The target is the pyrroloquinoline quinone biosynthesis protein PqqD from an unclassified member of Candidatus Omnitrophota, and the binder is a small designed protein.

Target sequence: MVSLENKFIRNNDIAWRVIDGEALVVSPKDSLIYPLNDVGARIWELLDGKRTVSDIASIICGEFEGDGKAIQDDVMDFIEDLSKAGLVNGAS

Starting binder sequence: MKEEFEEGYAHEGFQKDGRYRIFPFSKKKKIAFDILYEQFQKNPDKMVESARLMLEKFAEARGDDKLRKKVKKMTKEEIAEALKELRQ

Predicted starting complex, target first:
Amino acid sequence: MVSLENKFIRNNDIAWRVIDGEALVVSPKDSLIYPLNDVGARIWELLDGKRTVSDIASIICGEFEGDGKAIQDDVMDFIEDLSKAGLVNGAS
Amino acid sequence: MKEEFEEGYAHEGFQKDGRYRIFPFSKKKKIAFDILYEQFQKNPDKMVESARLMLEKFAEARGDDKLRKKVKKMTKEEIAEALKELRQ
Repeated sequence: MVSLENKFIRNNDIAWRVIDGEALVVSPKDSLIYPLNDVGARIWELLDGKRTVSDIASIICGEFEGDGKAIQDDVMDFIEDLSKAGLVNGAS
Repeated sequence: MKEEFEEGYAHEGFQKDGRYRIFPFSKKKKIAFDILYEQFQKNPDKMVESARLMLEKFAEARGDDKLRKKVKKMTKEEIAEALKELRQ
């Protein structure tokens, strides 16, 4: 369960590449490649253990169009999905 | 199902159940192994077990028990060579 005060970091044993503002993330655990669109790729880049979920949502609100609460909820859900897939971990 | 980021941005990676639309890495072998090889070259100590797992899953998907058993014993150098070959 993800909260706005949490910080998350990409696991450094996960390989990924950004291509034209989108990302491909390789998950050996489930044998899958996760394609992330432009917003997802941007969130992924911001998951460096230095920003809270709230900070990330604020940055996304400034870079993309959308309702702030809806963006915040979507960022929380996305990060939870990444955590469940073992692609990110909590940081403090 | 709630679509993520709908009001302010497009996203194609989410499914109704929160999982992304994905391809098995056997269908995207070259790009998956290329991405993994690039990262492995930057930090082999941190990447070696992820790379080993990926090779094991690849061998399992092909039914290649020889490769699967060999991968368990591969050195970092042997893993690097395997990734280099498979990215082609």

Every structure and every verdict on binding here is computed from modelled interfaces; nothing has been measured.

Is binding predicted to be better after D34->E, or not? D34 lies in the binder's first helix, where it forms a salt bridge with the target's R17. The mutation keeps the negative charge but puts it on a longer side chain.

Not. The candidate is predicted to bind worse, so the starting design remains the reference. The modelled position of E34 is too uncertain to read contacts from. A plausible reason is that the extra length suits the pairing with R17 less well, even though the charge is unchanged.

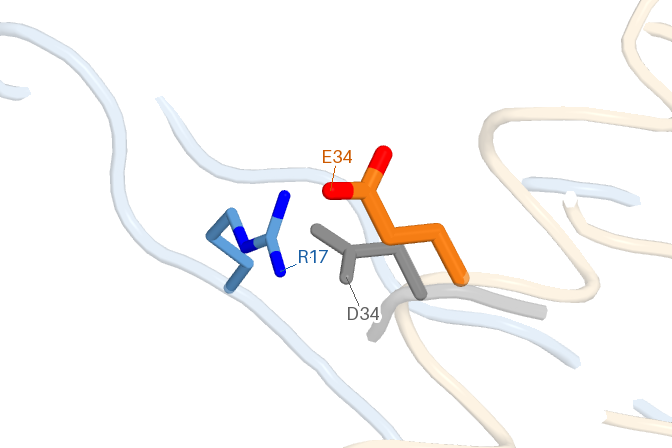
D34->E in close-up, with the old side chain in gray, the new one in orange and the target's R17 in blue. Each close-up shows one of several predicted models, with close polar atoms joined by dashes; some don't hold up in repeat predictions, and the text doesn't count them.

Does Q39->N bring about stronger predicted binding than that of the reference? Q39 is also in the binder's first helix, and it rests against the target's A15, on a strand. Asparagine carries the same amide group on a shorter side chain.

Yes, stronger binding is predicted, and this candidate becomes the reference. N39 still touches A15 and now also hydrogen-bonds to the backbone of the target's W16. The pose shifts a little, and the binder's F14 gains contact with the target's I43. The new hydrogen bond probably helps, since it gives the polar side chain a partner.

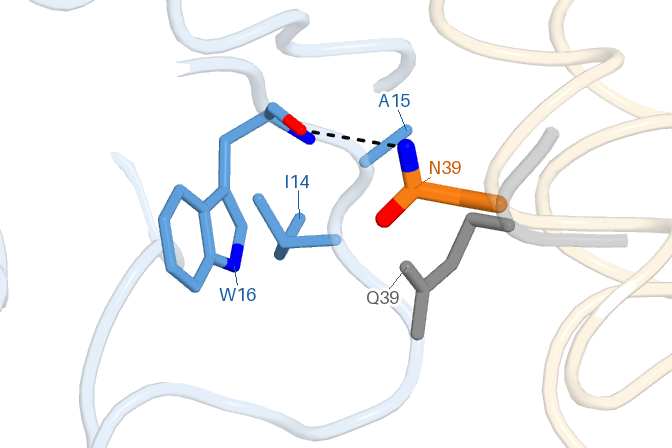
Q39->N in close-up, with the target's I14, A15 and W16.

Could you possibly give me your verdict on I22->E/F25->I: a help, a hindrance, or neither for binding the target? Both positions are in a binder loop that runs beside a target strand. In the reference, I22 has no lasting contact with the target, while F25 touches S31.

A help, and a large one by prediction; the pair is carried forward into the reference. E22 now lies against the target's L32 and Y34. I25 reaches V26, S31, L32 and I33, and its backbone hydrogen-bonds with that of S31. Nearby, F23 gains P35, although A32 loses I33. The likely reason is that a compact greasy side chain at 25 suits this mostly nonpolar patch, but the two mutations came together, so neither can be given the credit.

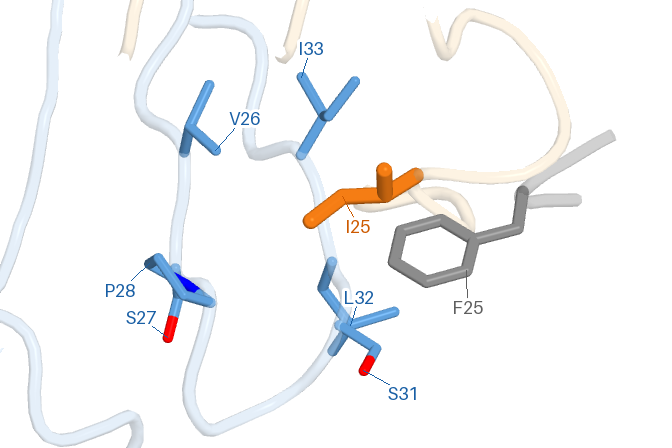
F25->I in close-up, with the target's V26, S27, P28, S31, L32 and I33.

Gain, loss or no change in predicted binding from F5->Y/F23->L? F5, near the start of the binder, has no lasting contact with the target. F23 is in the strand-facing loop, touching the target's I33 and P35 and sharing a backbone hydrogen bond with I33.

Loss; the reference stays as it was. Y5 actually finds a good deal: it touches V39, F64, I71 and D74, with hydrogen bonds to D74 and to the backbone of E65. L23, however, has no lasting contact, and E22 loses both L32 and Y34. The new contacts at 5 seem not to make up for what the loop gives up, though the pair can't say which mutation does the harm.

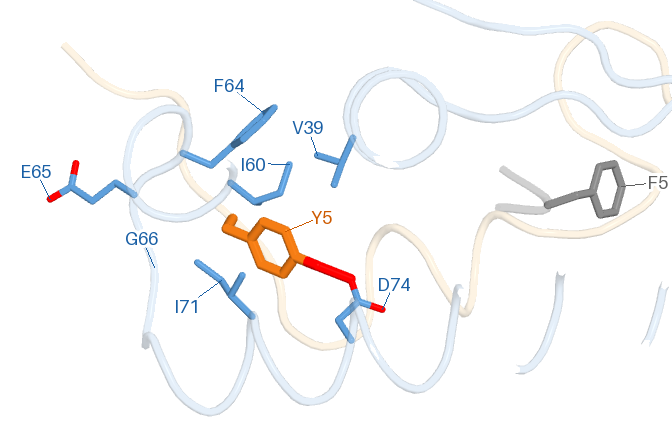
F5->Y in close-up, the old binder laid onto the new pose, with the target's V39, I60, F64, E65, G66, I71 and D74.

Is it correct to say that the Y20->G variant outperforms the reference in predicted binding? Y20 is in the same loop, with its ring against the target's Y34, P35 and L36. Glycine removes the side chain entirely.

Incorrect; it is predicted to underperform by a wide margin, and the reference is kept. G20 still makes a backbone hydrogen bond with P35, and R19, K28 and A32 pick up contacts elsewhere. But E22 loses L32 and Y34, and I25 loses V26. The simplest inference is that the missing aromatic ring leaves a gap in the contact surface.

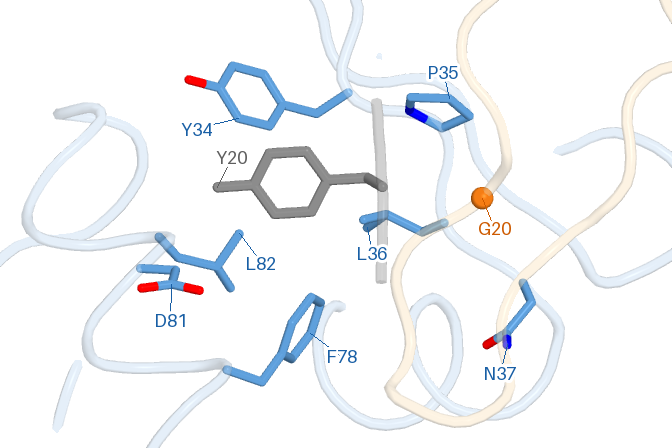
Y20->G in close-up, with the target's Y34, P35, L36, N37, F78, D81 and L82.

Is binding predicted to be better after F14->Y/K57->G, or not? F14, in a loop, sits against the target's V39, I60, I71 and D74 and shares a backbone hydrogen bond with E65. K57, in the binder's second helix, hydrogen-bonds to S31 and to the backbone of P28 and K29.

Not. It's predicted worse, and the reference doesn't change. Neither Y14 nor G57 keeps a lasting contact with the target. For K57 the loss is easy to understand, since glycine has no side chain to bond with. How much each mutation costs remains open.

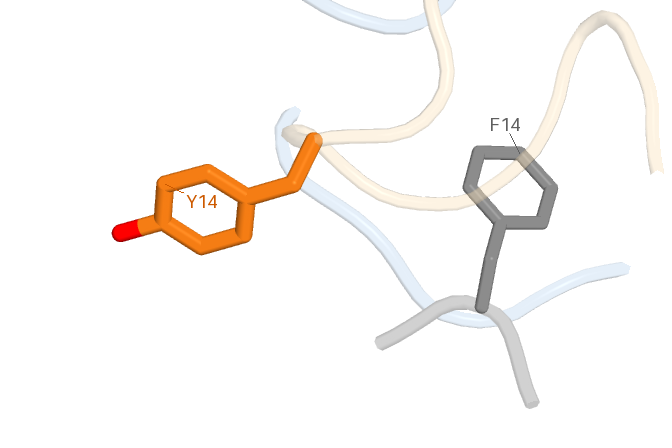
F14->Y in close-up, the old binder laid onto the new pose, with no target residue near enough to be drawn.

Does E12->T/L36->F bring about stronger predicted binding than that of the reference? E12 is a loop residue without a lasting target contact. The binder's L36, in its first helix, only grazes the target's A15 and P28.

No, binding is predicted to weaken greatly, so the reference holds. Yet both new residues touch more than the old ones did. T12 meets the target's L36 and N37 and hydrogen-bonds to N37, while F36 lies against A15, V26 and P28. K57 loses its hydrogen bond to the backbone of P28, but that alone hardly explains so large a drop. Perhaps the bulkier ring at 36 fits poorly; the pair leaves this unsettled.

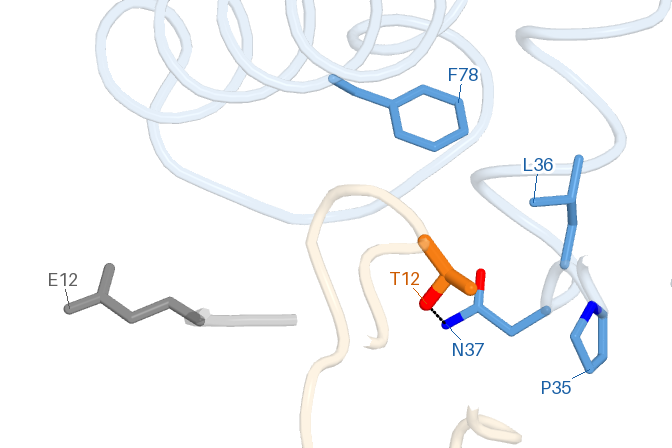
E12->T in close-up, the old binder laid onto the new pose, with the target's P35, L36, N37 and F78.

Could you possibly give me your verdict on L36->M alone: a help, a hindrance, or neither for predicted binding? This is the same first-helix leucine, making light contact with the target's A15 and P28, now swapped for another nonpolar side chain.

A hindrance, and a large one by prediction; the reference is retained. The modelled placement of M36 is too unsure to describe its contacts. Methionine is also nonpolar and of roughly similar size, so neither the chemistry nor the contacts account for the scale of the loss.

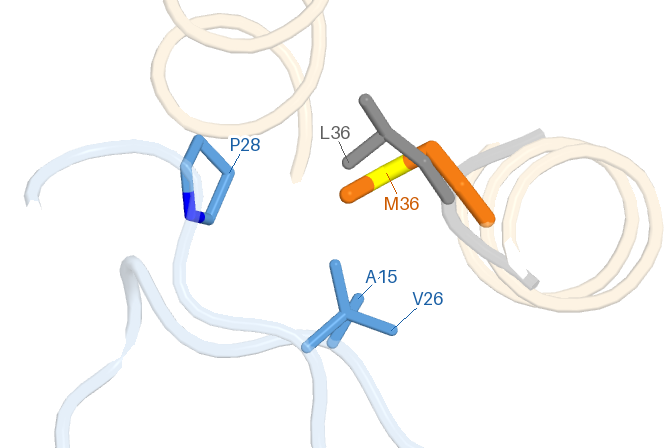
L36->M in close-up, the variant laid onto the earlier design's pose, with the target's A15, V26 and P28.

Gain, loss or no change in predicted binding from H11->Y/Y20->G? H11 is a loop residue that makes slight contact with the target's D74. Y20 is the loop tyrosine lying against Y34, P35 and L36.

Loss, and a large one; the reference stands. Y11 touches the target's E22 only lightly, and G20 is left with a slight contact at P35. I25 loses V26, L53 loses K29, and K57 loses its hydrogen bond to S31. Since Y20->G is predicted to be just as harmful on its own, the missing ring probably accounts for much of this, and Y11 doesn't rescue it.

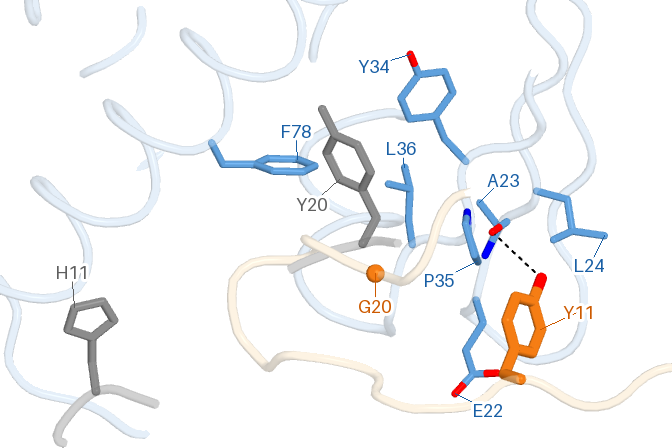
Y20->G and H11->Y in close-up, with the target's E22, A23, L24, Y34, P35, L36 and F78.

Is it correct to say that the E12->L/D34->E variant outperforms the reference in predicted binding? E12 still has no lasting contact. D34 now holds the target's R17 in two ways, through its salt bridge and through a hydrogen bond from its own backbone.

Incorrect; it is predicted to underperform badly, and the reference carries on. Neither new side chain is placed with confidence, so there are no contacts to compare. D34->E by itself was predicted to hurt an earlier reference, which fits a poorer pairing with R17, but the share due to E12->L is unknown.

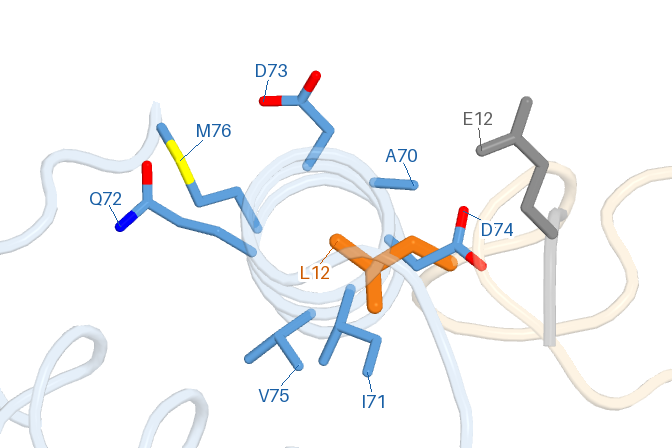
E12->L in close-up, the variant laid onto the earlier design's pose, with the target's A70, I71, Q72, D73, D74, V75 and M76.

Is binding predicted to be better after E22->K/D34->I, or not? The binder's E22 lies against the target's L32 and Y34, and D34 is the acid paired with R17. One mutation reverses a charge and the other removes one.

Not. It's predicted far worse, and the reference is unchanged. K22 keeps both of its neighbors, L32 and Y34. I34 only skims R17, with the salt bridge gone, although E38 in the same helix gains contact with that arginine. An uncharged side chain can't replace the acid's attraction to R17, which is the likelier cause, but the charge reversal at 22 may contribute too.

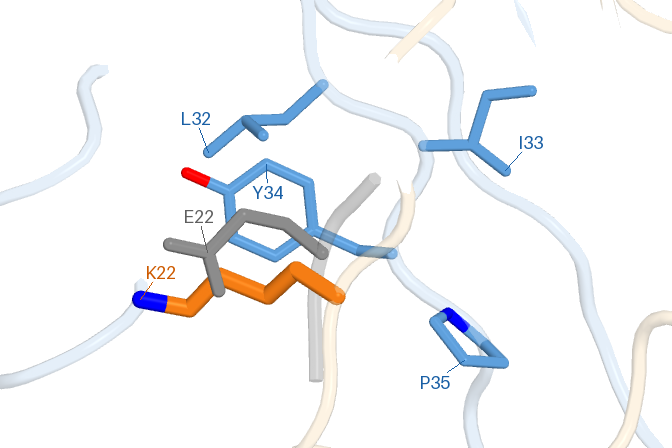
E22->K in close-up, with the target's L32, I33, Y34 and P35.

Does F23->L/S50->H bring about stronger predicted binding than that of the reference? F23 touches I33 and P35 and pairs with I33 through the backbone. S50, in the binder's second helix, touches the target's D13 and hydrogen-bonds to its backbone.

No, binding is predicted to weaken greatly, and the reference remains. H50 keeps the hydrogen bond to the D13 backbone and spreads over I14, A15, V26 and P28. L23, by contrast, has no lasting contact, and E22 again loses L32 and Y34. The damage seems to lie in the loop, but a larger side chain at 50 could also be unwelcome.

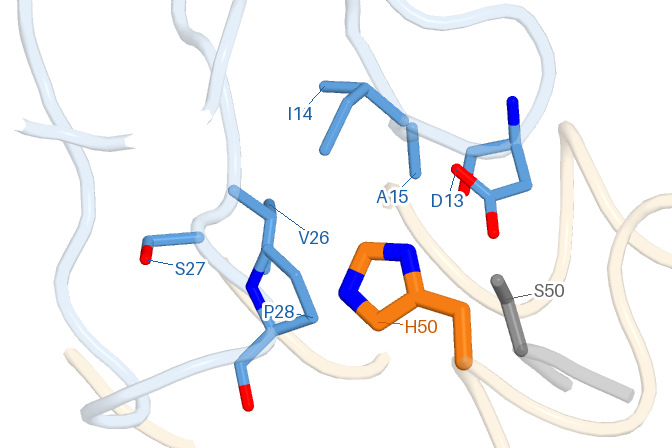
S50->H in close-up, with the target's D13, I14, A15, V26, S27 and P28.

Could you possibly give me your verdict on D17->R/K46->A: a help, a hindrance, or neither for predicted binding? The binder's D17, in a loop, makes slight contact with the target's N37. K46, in the second helix, rests against N12.

A help; binding is predicted to improve, and the pair enters the reference. The binder's new R17 lightly touches the target's F78 and D81, and A46 still meets N12. A positive charge near the acidic D81 may be favorable, but the contacts are too slight to explain the gain, and the two mutations aren't separated.

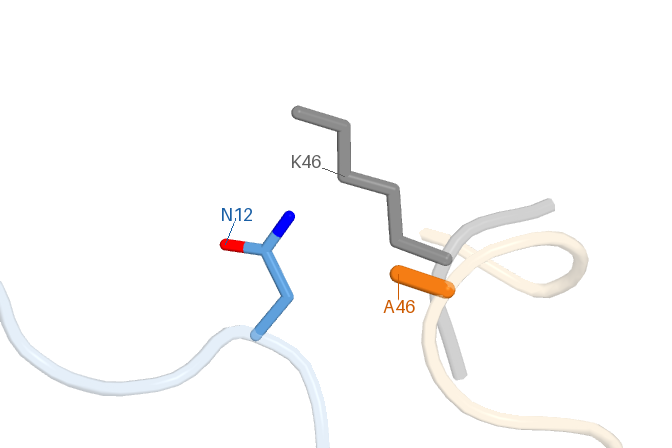
K46->A in close-up, with the target's N12.

Gain, loss or no change in predicted binding from F5->Y/F23->L, tried again on the updated reference? F5 now touches the target's L24 and P35, and F23 still holds I33 and P35, with its backbone bond to I33.

Loss, this time a large one; the reference is not replaced. Y5 again finds V39, I71 and D74, with hydrogen bonds to D74 and the E65 backbone, and Y9 gains N37. L23 again has no lasting contact, F14 loses V39, and Y20 loses the target's L36 and its hydrogen bond to the target's E22. As before, the polar gains at 5 don't seem to offset the losses elsewhere.

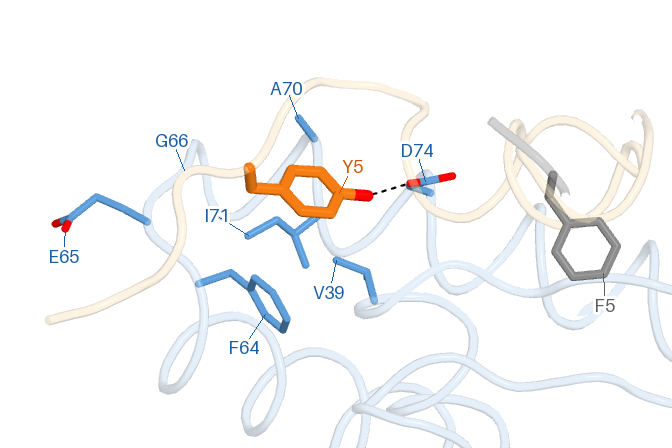
F5->Y in close-up, the old binder laid onto the new pose, with the target's V39, F64, E65, G66, A70, I71 and D74.

Is it correct to say that the E22->D/F23->Y variant outperforms the reference in predicted binding? The binder's E22 touches L32 and Y34; F23 touches I33 and P35 and pairs with the I33 backbone. Both mutations are conservative.

Incorrect; it is predicted to underperform, and the reference stays put. Y23 keeps every contact F23 had, including the backbone bond. D22 keeps Y34 but loses L32, perhaps because its side chain is shorter. That is a modest change, and the added hydroxyl at 23 can't be ruled out as a cause.

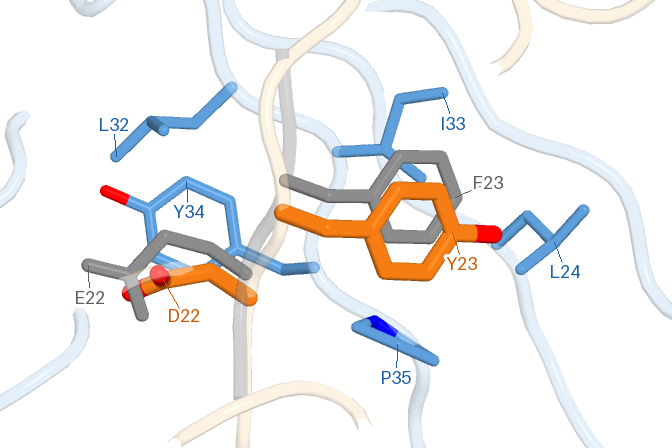
F23->Y and E22->D in close-up, with the target's L24, L32, I33, Y34 and P35.

Is binding predicted to be better after R17->N/F23->S, or not? The binder's R17 skims F78 and D81, while F23 has its ring on I33 and P35 and its backbone bonded to I33.

Not. It's predicted far worse, and the reference survives. Neither new residue has a trustworthy modelled position. Serine is small and polar, so it probably can't fill the nonpolar role of the phenylalanine; what the loss of the arginine adds is unclear.

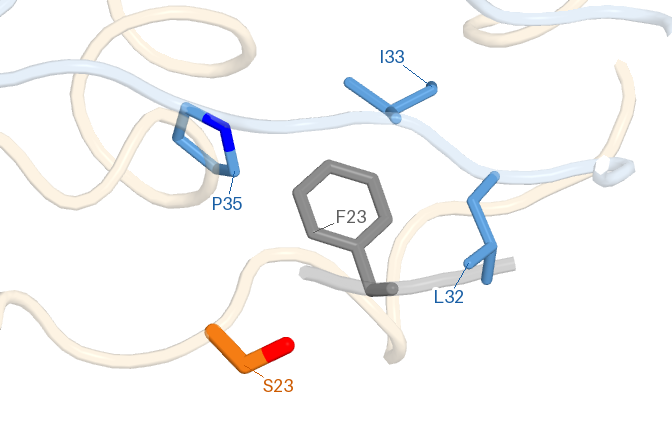
F23->S in close-up, the variant laid onto the earlier design's pose, with the target's L32, I33 and P35.

Does R19->F bring about stronger predicted binding than that of the reference? R19 is a loop residue lying against the target's L36, next to the important-looking Y20.

No, binding is predicted to weaken, and the reference is kept. This happens despite many new contacts: F19 reaches V39, G40, I43, D74, V75 and F78, and its backbone bonds with that of N37. Meanwhile Y20 loses N37 and its hydrogen bond to the target's E22, and the binder's E22 loses L32. The likely reading is that the large ring gains its place at its neighbors' expense.

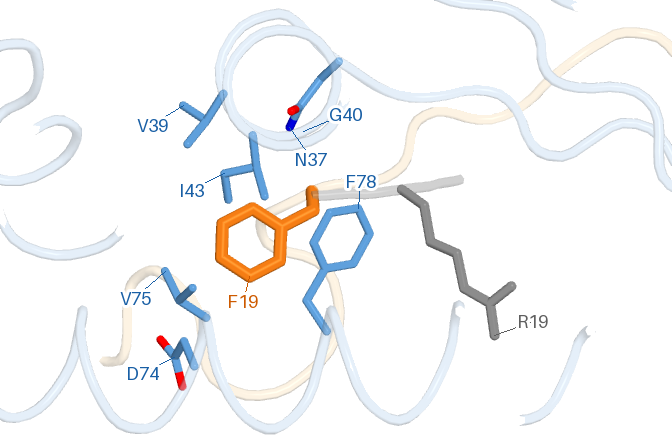
R19->F in close-up, with the target's N37, V39, G40, I43, D74, V75 and F78.

Could you possibly give me your verdict on E22->T/F23->L: a help, a hindrance, or neither for predicted binding? The binder's E22 touches L32 and Y34, and F23 holds I33 and P35 and pairs with the I33 backbone.

A hindrance; binding is predicted to be worse, so the reference stays. Neither T22 nor L23 has a lasting contact. F5 moves onto V26, S31 and L32, but Y20 loses P35, L36 and its hydrogen bond to the target's E22. Two smaller side chains side by side probably cover less of the strand, though their effects can't be told apart.

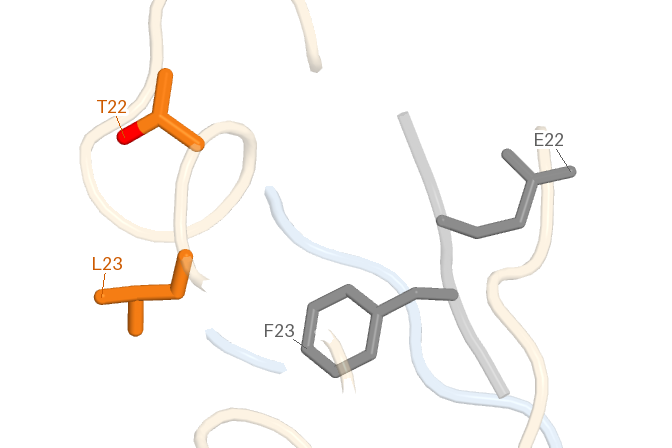
F23->L and E22->T in close-up, the old binder laid onto the new pose, with no target residue near enough to be drawn.

Gain, loss or no change in predicted binding from F23->L by itself? The same phenylalanine, with its contacts to I33 and P35 and its backbone bond to I33, is now changed alone.

Loss, and the reference is unchanged. L23 has no lasting contact. F5 and E6 form backbone hydrogen bonds with S31 and I33, and E7 touches P35, so other residues partly take over this strand. Y20, however, loses L36, N37 and its hydrogen bond to the target's E22. Leucine is nonpolar too, so the aromatic ring itself probably matters here.

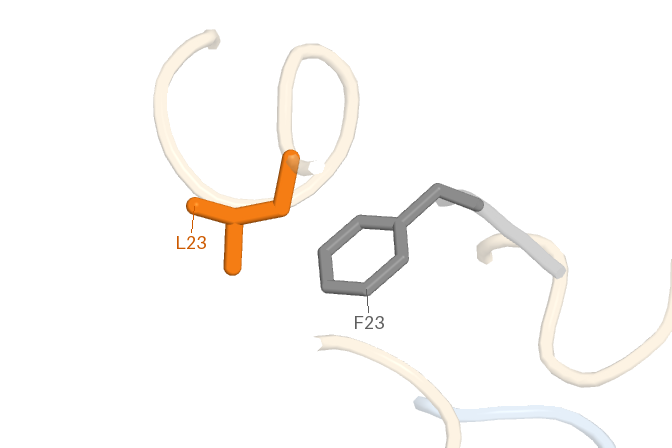
F23->L in close-up, the old binder laid onto the new pose, with no target residue near enough to be drawn.

The best design overall is therefore the reference that took in D17->R/K46->A. It differs from the start by Q39->N, I22->E, F25->I, D17->R and K46->A, and is predicted to bind far better than the starting design.

Final binder sequence: MKEEFEEGYAHEGFQKRGRYREFPISKKKKIAFDILYENFQKNPDAMVESARLMLEKFAEARGDDKLRKKVKKMTKEEIAEALKELRQ

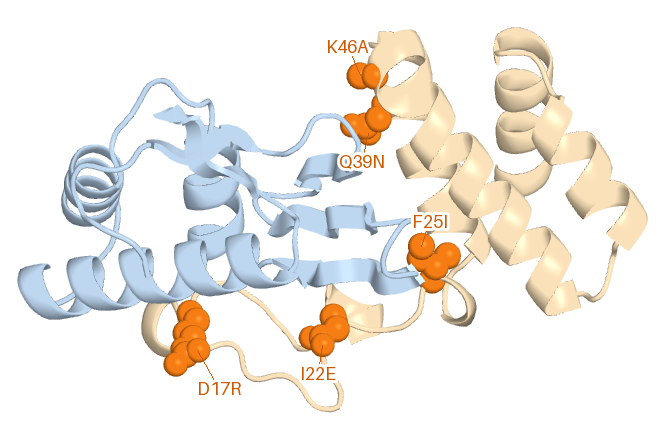
The whole final complex, with the target in pale blue, the binder in pale orange and the side chains that differ from the start as orange spheres.

What does this target want from a binder? The predictions favor a loop that runs along the target strand from S31 to L36, carrying aromatic side chains at 20 and 23. Y20 is hard to give up: glycine is predicted to be far worse. At 23, leucine alone is predicted to hurt, and the candidates with tyrosine or serine there also lose, though each carried a second mutation. Between and beside these, E22 and I25 arrived together with a large predicted gain. Changes of E22 to K, D or T all came in losing pairs, so keeping the glutamate is the cautious choice.

On the first helix, the target's R17 favors an acid, and at 34 specifically aspartate: glutamate alone is predicted to be worse, and isoleucine came in a pair that fared far worse. N39 is the clearest small improvement to copy, a short amide that reaches the W16 backbone. L36 is best left alone, even though its contacts don't show why.

Finally, more contact is not the same as better predicted binding. R19->F touches much more of the target and still loses, and the pairs with F5->Y gain hydrogen bonds and lose as well. The predictions favor protecting the strand-facing loop and the R17 pairing before reaching for new surface.